The target was a HigA2-like helix-turn-helix domain-containing protein: MSNQNVFEFVTDDPIRFNMLALKSKLVMVLVNLIRNKEWSQAEAARQLKVSQPRMSNLFKGQLDKFSIDTLLEMILGVGYKLDMDFDPSNGREPLELTLKKAVL

The starting binder was a nanobody, numbered here sequentially along its chain: QLQLVESGGGLVQAGGSMRLSCAASGTIIGYVMGWHRQAPGKQRELVARIFGDLIKYDDSVKGRFTISRDNTKNTVYLQMNSLKVEDTAVYYCAAASVSVYVRAGEYAYWGQGTQVTVSS

This is the structural model for those sequences.
Amino acid sequence: MSNQNVFEFVTDDPIRFNMLALKSKLVMVLVNLIRNKEWSQAEAARQLKVSQPRMSNLFKGQLDKFSIDTLLEMILGVGYKLDMDFDPSNGREPLELTLKKAVL
Amino acid sequence: QLQLVESGGGLVQAGGSMRLSCAASGTIIGYVMGWHRQAPGKQRELVARIFGDLIKYDDSVKGRFTISRDNTKNTVYLQMNSLKVEDTAVYYCAAASVSVYVRAGEYAYWGQGTQVTVSS
Repeated sequence: MSNQNVFEFVTDDPIRFNMLALKSKLVMVLVNLIRNKEWSQAEAARQLKVSQPRMSNLFKGQLDKFSIDTLLEMILGVGYKLDMDFDPSNGREPLELTLKKAVL
Repeated sequence: QLQLVESGGGLVQAGGSMRLSCAASGTIIGYVMGWHRQAPGKQRELVARIFGDLIKYDDSVKGRFTISRDNTKNTVYLQMNSLKVEDTAVYYCAAASVSVYVRAGEYAYWGQGTQVTVSS
């Protein structure tokens, strides 16, 4: 089954699409990190110092309710950071992001 | 691998309503979800797609069909109102991860389809 043109994502707002796409990846990372801690949503809300309704919105994937800054802060709050490596001599893929444990 | 199962199709009179459901085997948060349809002898065509709060409809269904999703149930819906005979088709649920979209959409997941027949 071909998926060409089936999900051609030509939207009225390609910048917003790309922002939502990045947010979706950060949300999936964050939810996975919280689950690996074996925290309930109530416990995660307490640990990350956010309201329980806000934590519920995260697990529901309400991407428009979170900024990139907030998602990065929450990932740090779980104990992880995004580490960027920039290599301008790499003409194909000059930027690499990795998830690493954050030093206290 | 995300598996998709459609339900809710059947026979309905023109002017009627029908609701399709698509249950996914895992989280759909990171996926563009959509409905497509294929009438006999025709190419499969987009009906609607949703990602976050972004929604797009084919012009032929605007104002009559509504796509929605419930990420906690990993389910996508298509509410079809004011049905017409030309809406008769097999309706497929489809998913593409946002990573695939960023890399020019090499892979997508599809359900097996559910028949919708609109009688005059």

The site was largely helical. The target's Phe9, Phe17, Leu20, Ala21 and Leu63 formed a hydrophobic patch, with Arg16, Ser24 and Lys25 alongside. From the nanobody's CDR2 loop, Phe51 and Leu54 lay on that patch, and Asp53 made a salt bridge to target Arg16. CDR3 reached the target's Phe9, Phe17, Ala21 and Lys25, while CDR1 touched its Gly61. All structures and outcomes here were computed, so statements about binding describe predicted interface quality, untested by experiment. Each variant was built on the best design so far, which I will call the template.

We begin in the binder's CDR3, with Tyr107→Leu and Ala108→Gly. Predicted binding was essentially unchanged. Neither position held a lasting contact with the target before or after, so the smaller side chains presumably had little to lose. The starting design remained the template.

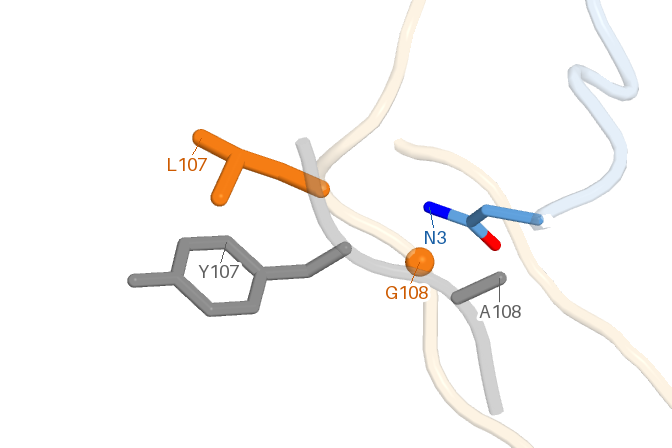
Tyr107→Leu and Ala108→Gly near target Asn3, with old side chains in gray, new ones in orange and target residues in blue. These views use one predicted model apiece and draw its polar contacts as dashes; some don't hold up in repeat predictions, and the text doesn't count them.

Arg49→Lys and Phe51→Val in CDR2, with Ala96→Met in CDR3, gave much lower predicted affinity. This variant could not be placed reliably on the target. In the template, Arg49 had rested on target Phe9, and the Phe51 ring had spanned the hydrophobic patch. Valine is too short to cover the same surface, which makes it a likely cause, though the other edits may have contributed.

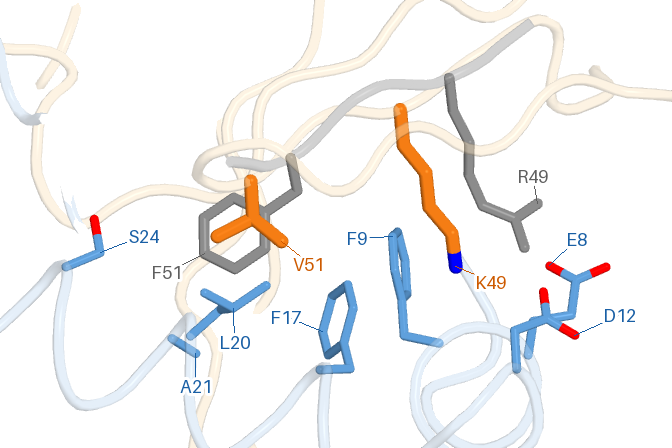
Phe51→Val and Arg49→Lys, with target Phe9, Phe17, Leu20, Ala21 and Ser24.

A variant combining Ile29→Phe in CDR1, Asp53→Gly in CDR2 and Ala95→Thr in CDR3 was inferior by the score. Its binding orientation was uncertain, so we have only the old contacts to go on. Ile29 had sat against target Gly61, where a ring might not fit, and glycine could not have kept Asp53's salt bridge to target Arg16.

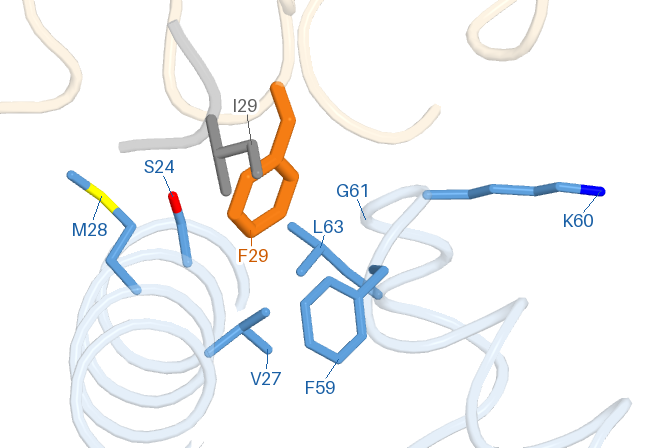
Ile29→Phe among target Val27, Met28, Lys60 and Gly61.

With Gly34→Thr in CDR1, Leu54→Asn in CDR2 and Ala95→Val in CDR3, predicted binding was reduced. No dependable complex emerged. Of these positions, only Leu54 had engaged the target, at Phe9, Arg16, Phe17 and Leu20. A polar amide probably suited that mostly oily surface poorly, although it was not tested alone.

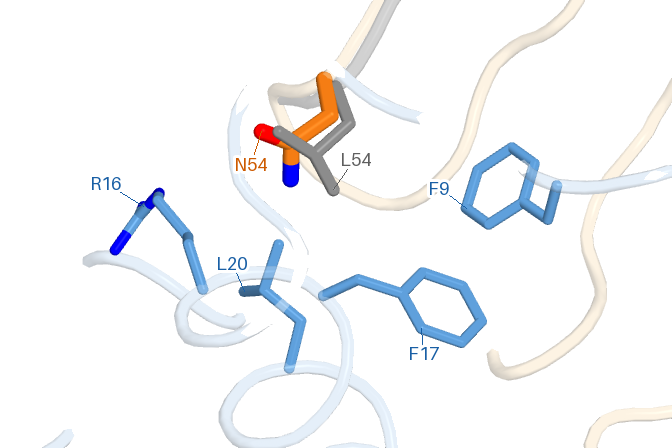
Leu54→Asn, overlaid on the template's pose, with target Phe9, Arg16, Phe17 and Leu20.

Ala96→Leu was then combined with Tyr107→Leu and Ala108→Gly, and predicted affinity stayed about level. Leu96 reached target Phe9, while the other edited positions remained off the interface. The binder shifted, bringing its Leu54 onto target Val10 and Thr11 and its Lys56 into a hydrogen bond with the backbone of target Glu8. Notice that added contacts did not guarantee a gain.

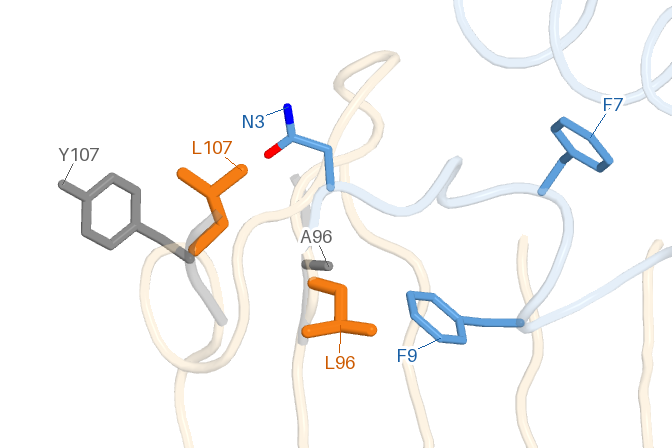
Ala96→Leu and Tyr107→Leu, with target Asn3, Phe7 and Phe9.

Gly30→Thr in CDR1, with Val100→Gly and Ala104→Gly in CDR3, was expected to enhance affinity, and this variant became the template. Gly30 had only grazed the target's Ser24 and Met28, whereas threonine settled against both, and against Lys25. Position 100 stayed out of contact, and Gly104 just brushed target Asn3. As the binder moved, its Ile29, Val32 and Leu54 picked up target Val27, Val6 and Val10, respectively. Threonine filling a gap beside the helix was the simplest explanation, though the edits came together.

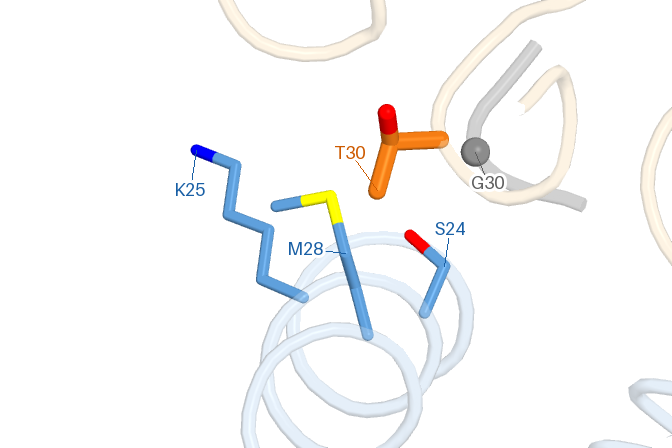
Gly30→Thr beside target Ser24, Lys25 and Met28.

On that template, Arg49→Val in CDR2 with Val98→Leu and Tyr101→Val in CDR3 left predicted binding about the same. Val49 still touched target Phe9 but lacked arginine's hydrogen bond to its backbone. Leu98 kept the target's Phe17 and Ala21, and position 101 moved from target Phe7 to Phe17. In the shifted pose, binder Lys56 gained a salt bridge to target Asp12, while binder Ser99 lost its hydrogen bond to target Lys25. Gains and losses may have cancelled, and the edits were not kept.

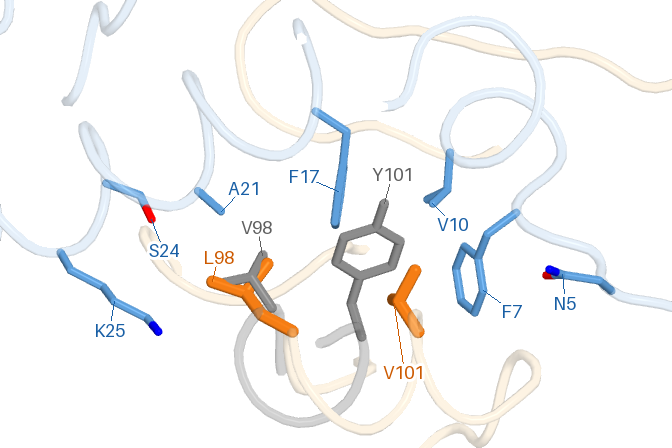
Val98→Leu and Tyr101→Val, with target Phe7, Phe17, Ala21 and Lys25.

Ile55→Trp in CDR2 and Val98→Trp in CDR3 made a variant that was far inferior by the score. Position 55 only skimmed target Val10 with either side chain. Trp98 reached the target's Phe7 and kept Phe17 but gave up Ala21, and the bond from binder Ser99 to target Lys25 disappeared. The bulky rings may have pushed the binder out of a better fit.

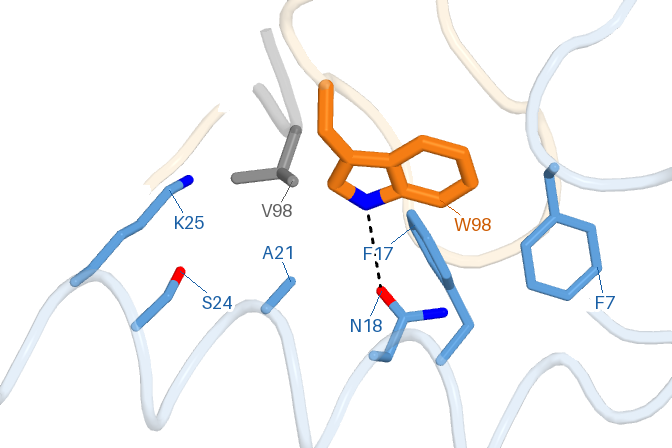
Val98→Trp among target Phe7, Phe17, Ala21 and Lys25.

For Arg49→Phe, Asp53→Met and Val98→His, predicted affinity was lower. His98 added hydrogen bonds with target Asn18 and Lys25, and Phe49 lay on target Val6 and Phe9, but arginine's bond to the Phe9 backbone was gone. Met53 touched the target's Leu20 and Asp64, removing a close approach of negative charges but also the salt bridge to Arg16. Binder Leu54 slid off target Phe17 as well. The losses plausibly outweighed the new contacts.

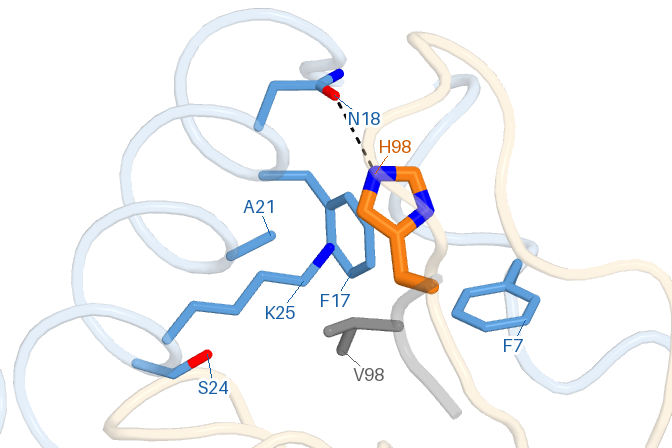
Val98→His with target Phe7, Phe17, Asn18, Ala21 and Lys25.

Ile29→Ser and Arg49→Ser together were expected to reduce affinity. Ser49 preserved both the packing and the backbone hydrogen bond at target Phe9. Ser29, however, left the target's Val27, Met28 and Gly61 and bonded to the backbone of its Lys60, while binder Thr30 came away from target Ser24, Lys25 and Met28. That loss of CDR1 packing probably mattered more than the contacts gained elsewhere.

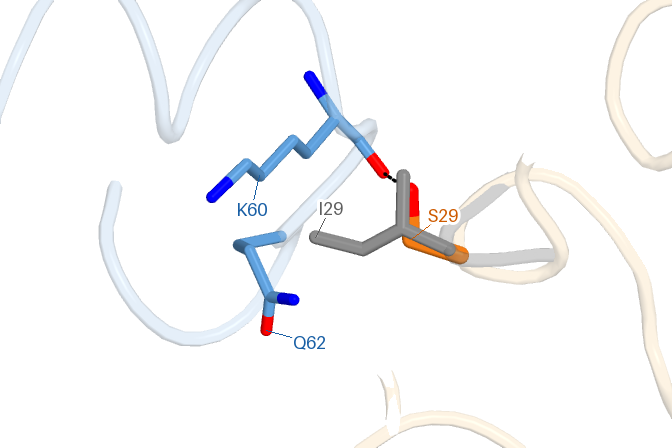
Ile29→Ser near target Lys60 and Gln62, with the template overlaid on the variant's pose.

Gly100→Val and Ala108→Asp made little difference to predicted binding, and the template stood. Neither CDR3 position engaged the target steadily in either form. Binder Ile29 traded target Val27 and Gly61 for Ser24, and binder Val32 left target Val6, apparently at little net cost.

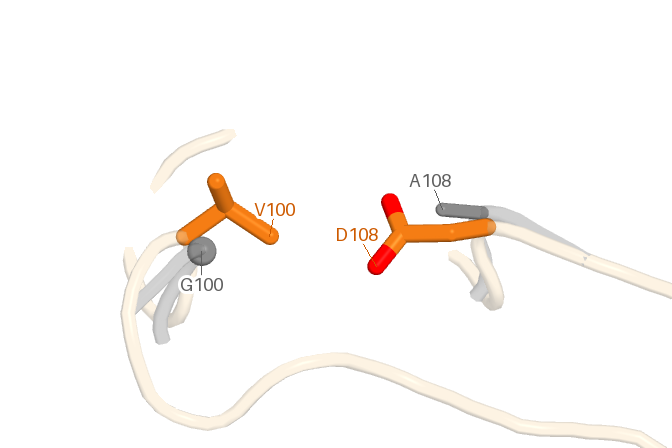
Gly100→Val and Ala108→Asp, with no target residue near enough to draw.

When Ile29→Asp, Gly52→Leu and Tyr101→Pro were introduced, one in each loop, predicted binding was sharply reduced. The complex could not be modelled with confidence, and any of the edits might have been responsible. Aspartate put a charge where isoleucine had met target Val27, Met28 and Gly61. Leucine added bulk beside the binder's Phe51, and proline removed a ring from target Phe7 while constraining the CDR3 backbone.

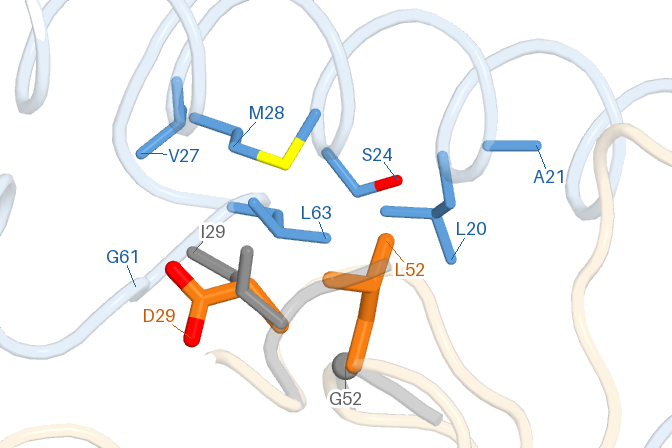
Ile29→Asp and Gly52→Leu, overlaid on the template's pose, with target Leu20, Val27, Met28, Gly61 and Leu63.

The CDR2 pair Arg49→Val and Gly52→Ala was superior by the score and was carried forward. Val49 exchanged the backbone hydrogen bond for purely nonpolar contact with target Phe9 and Val10. Ala52 reached target Leu20 and Leu63, where glycine had made no stable contact. The pose also adjusted, moving binder Val32 from target Val6 to Phe7. Since Val49 had already appeared in a neutral variant, alanine's methyl group was an appealing explanation, but neither edit was tested alone.

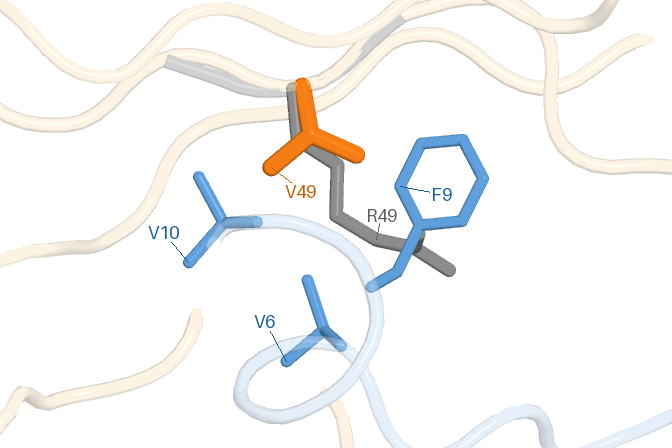
Arg49→Val beside target Val6, Phe9 and Val10.

Leu54→Gly, Gly100→Val and Tyr107→Leu lowered predicted affinity relative to this new template. Leu54 had covered the target's Val10, Thr11 and Leu20, Tyr107 had leaned on its Val6, and Gly100 had grazed its Phe7. None of the replacements held a contact. Binder Lys56 and Tyr101 found new partners, but these seemingly did not make up for the lost hydrophobic packing.

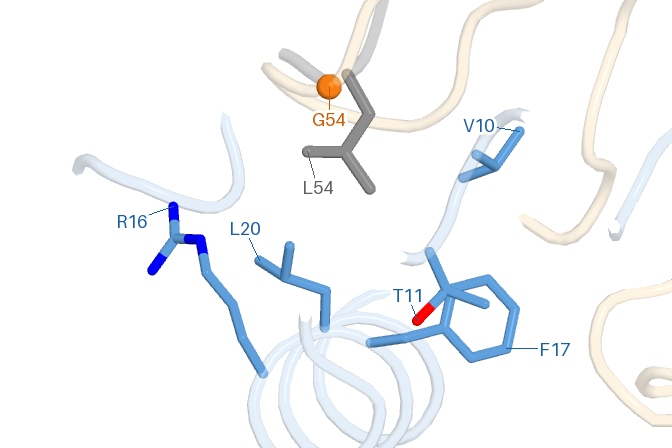
Leu54→Gly with target Val10, Thr11, Arg16, Phe17 and Leu20.

Thr30→Gly and Gly100→Val, both returns to starting residues, were expected to reduce affinity greatly. Threonine's packing against target Ser24, Lys25 and Met28 dwindled to a glancing touch, and binder Ala52 lost target Leu63. Position 100 gave up only a faint contact with target Phe7. Because valine there had been tolerated on an earlier template, the comparison pointed to Thr30 as the more important residue.

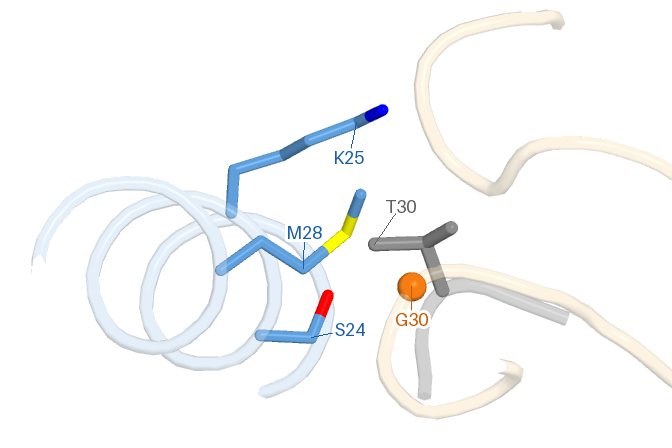
Thr30→Gly beside target Ser24, Lys25 and Met28.

With Ala96→Val and Ala108→Asp in CDR3, predicted binding was improved, and both edits were kept. Position 96 touched target Phe7 before and after, and position 108 stayed off the interface, so the contacts did not explain the gain. Valine may simply have fitted the ring more snugly.

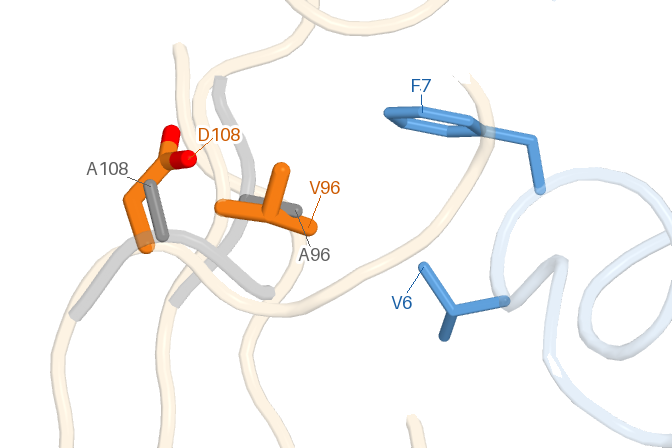
Ala96→Val and Ala108→Asp, with target Val6 and Phe7.

That variant was the best overall, with a confidently modelled interface and much higher predicted affinity than the start. It carried Gly30→Thr, Arg49→Val, Gly52→Ala, Ala96→Val, Val100→Gly, Ala104→Gly and Ala108→Asp.

Its sequence was: QLQLVESGGGLVQAGGSMRLSCAASGTIITYVMGWHRQAPGKQRELVAVIFADLIKYDDSVKGRFTISRDNTKNTVYLQMNSLKVEDTAVYYCAAVSVSGYVRGGEYDYWGQGTQVTVSS

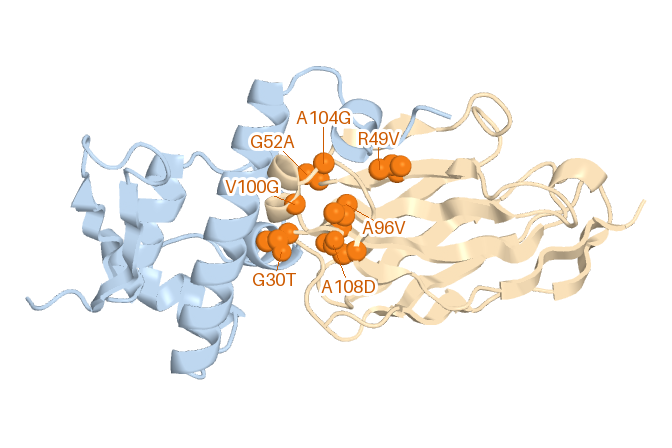
The whole final complex, with the target in pale blue, the binder in pale orange and side chains that differ from the start as orange spheres.

So what did this target want from a binder? The predictions favored a hydrophobic CDR2 over the target's Val10, Phe17, Leu20, Ala21 and Leu63, with an aromatic ring at binder position 51, leucine at 54, and compact valine and alanine at 49 and 52. In CDR1 they favored isoleucine at 29 and, especially, threonine at 30 against the target helix bearing Ser24, Lys25 and Met28. The binder's Val32, Val96, Val98 and Tyr101 between them covered target Phe7, Phe17 and Ala21. Polar links completed the interface, from binder Asp53 to target Arg16, binder Ser99 to target Lys25, and framework Asn71 to the backbone of target Lys60.

The predictions disfavored variants that shrank the binder's Phe51 or Thr30, made Leu54 polar or tiny, removed the charge of Asp53, replaced Ile29 with a polar or aromatic residue, or put a ring at 98. Those edits all came with others, so each warning is an inference. Taken together, the predictions favored keeping the large hydrophobic anchors and their polar neighbors, and filling the gaps beside them with small side chains.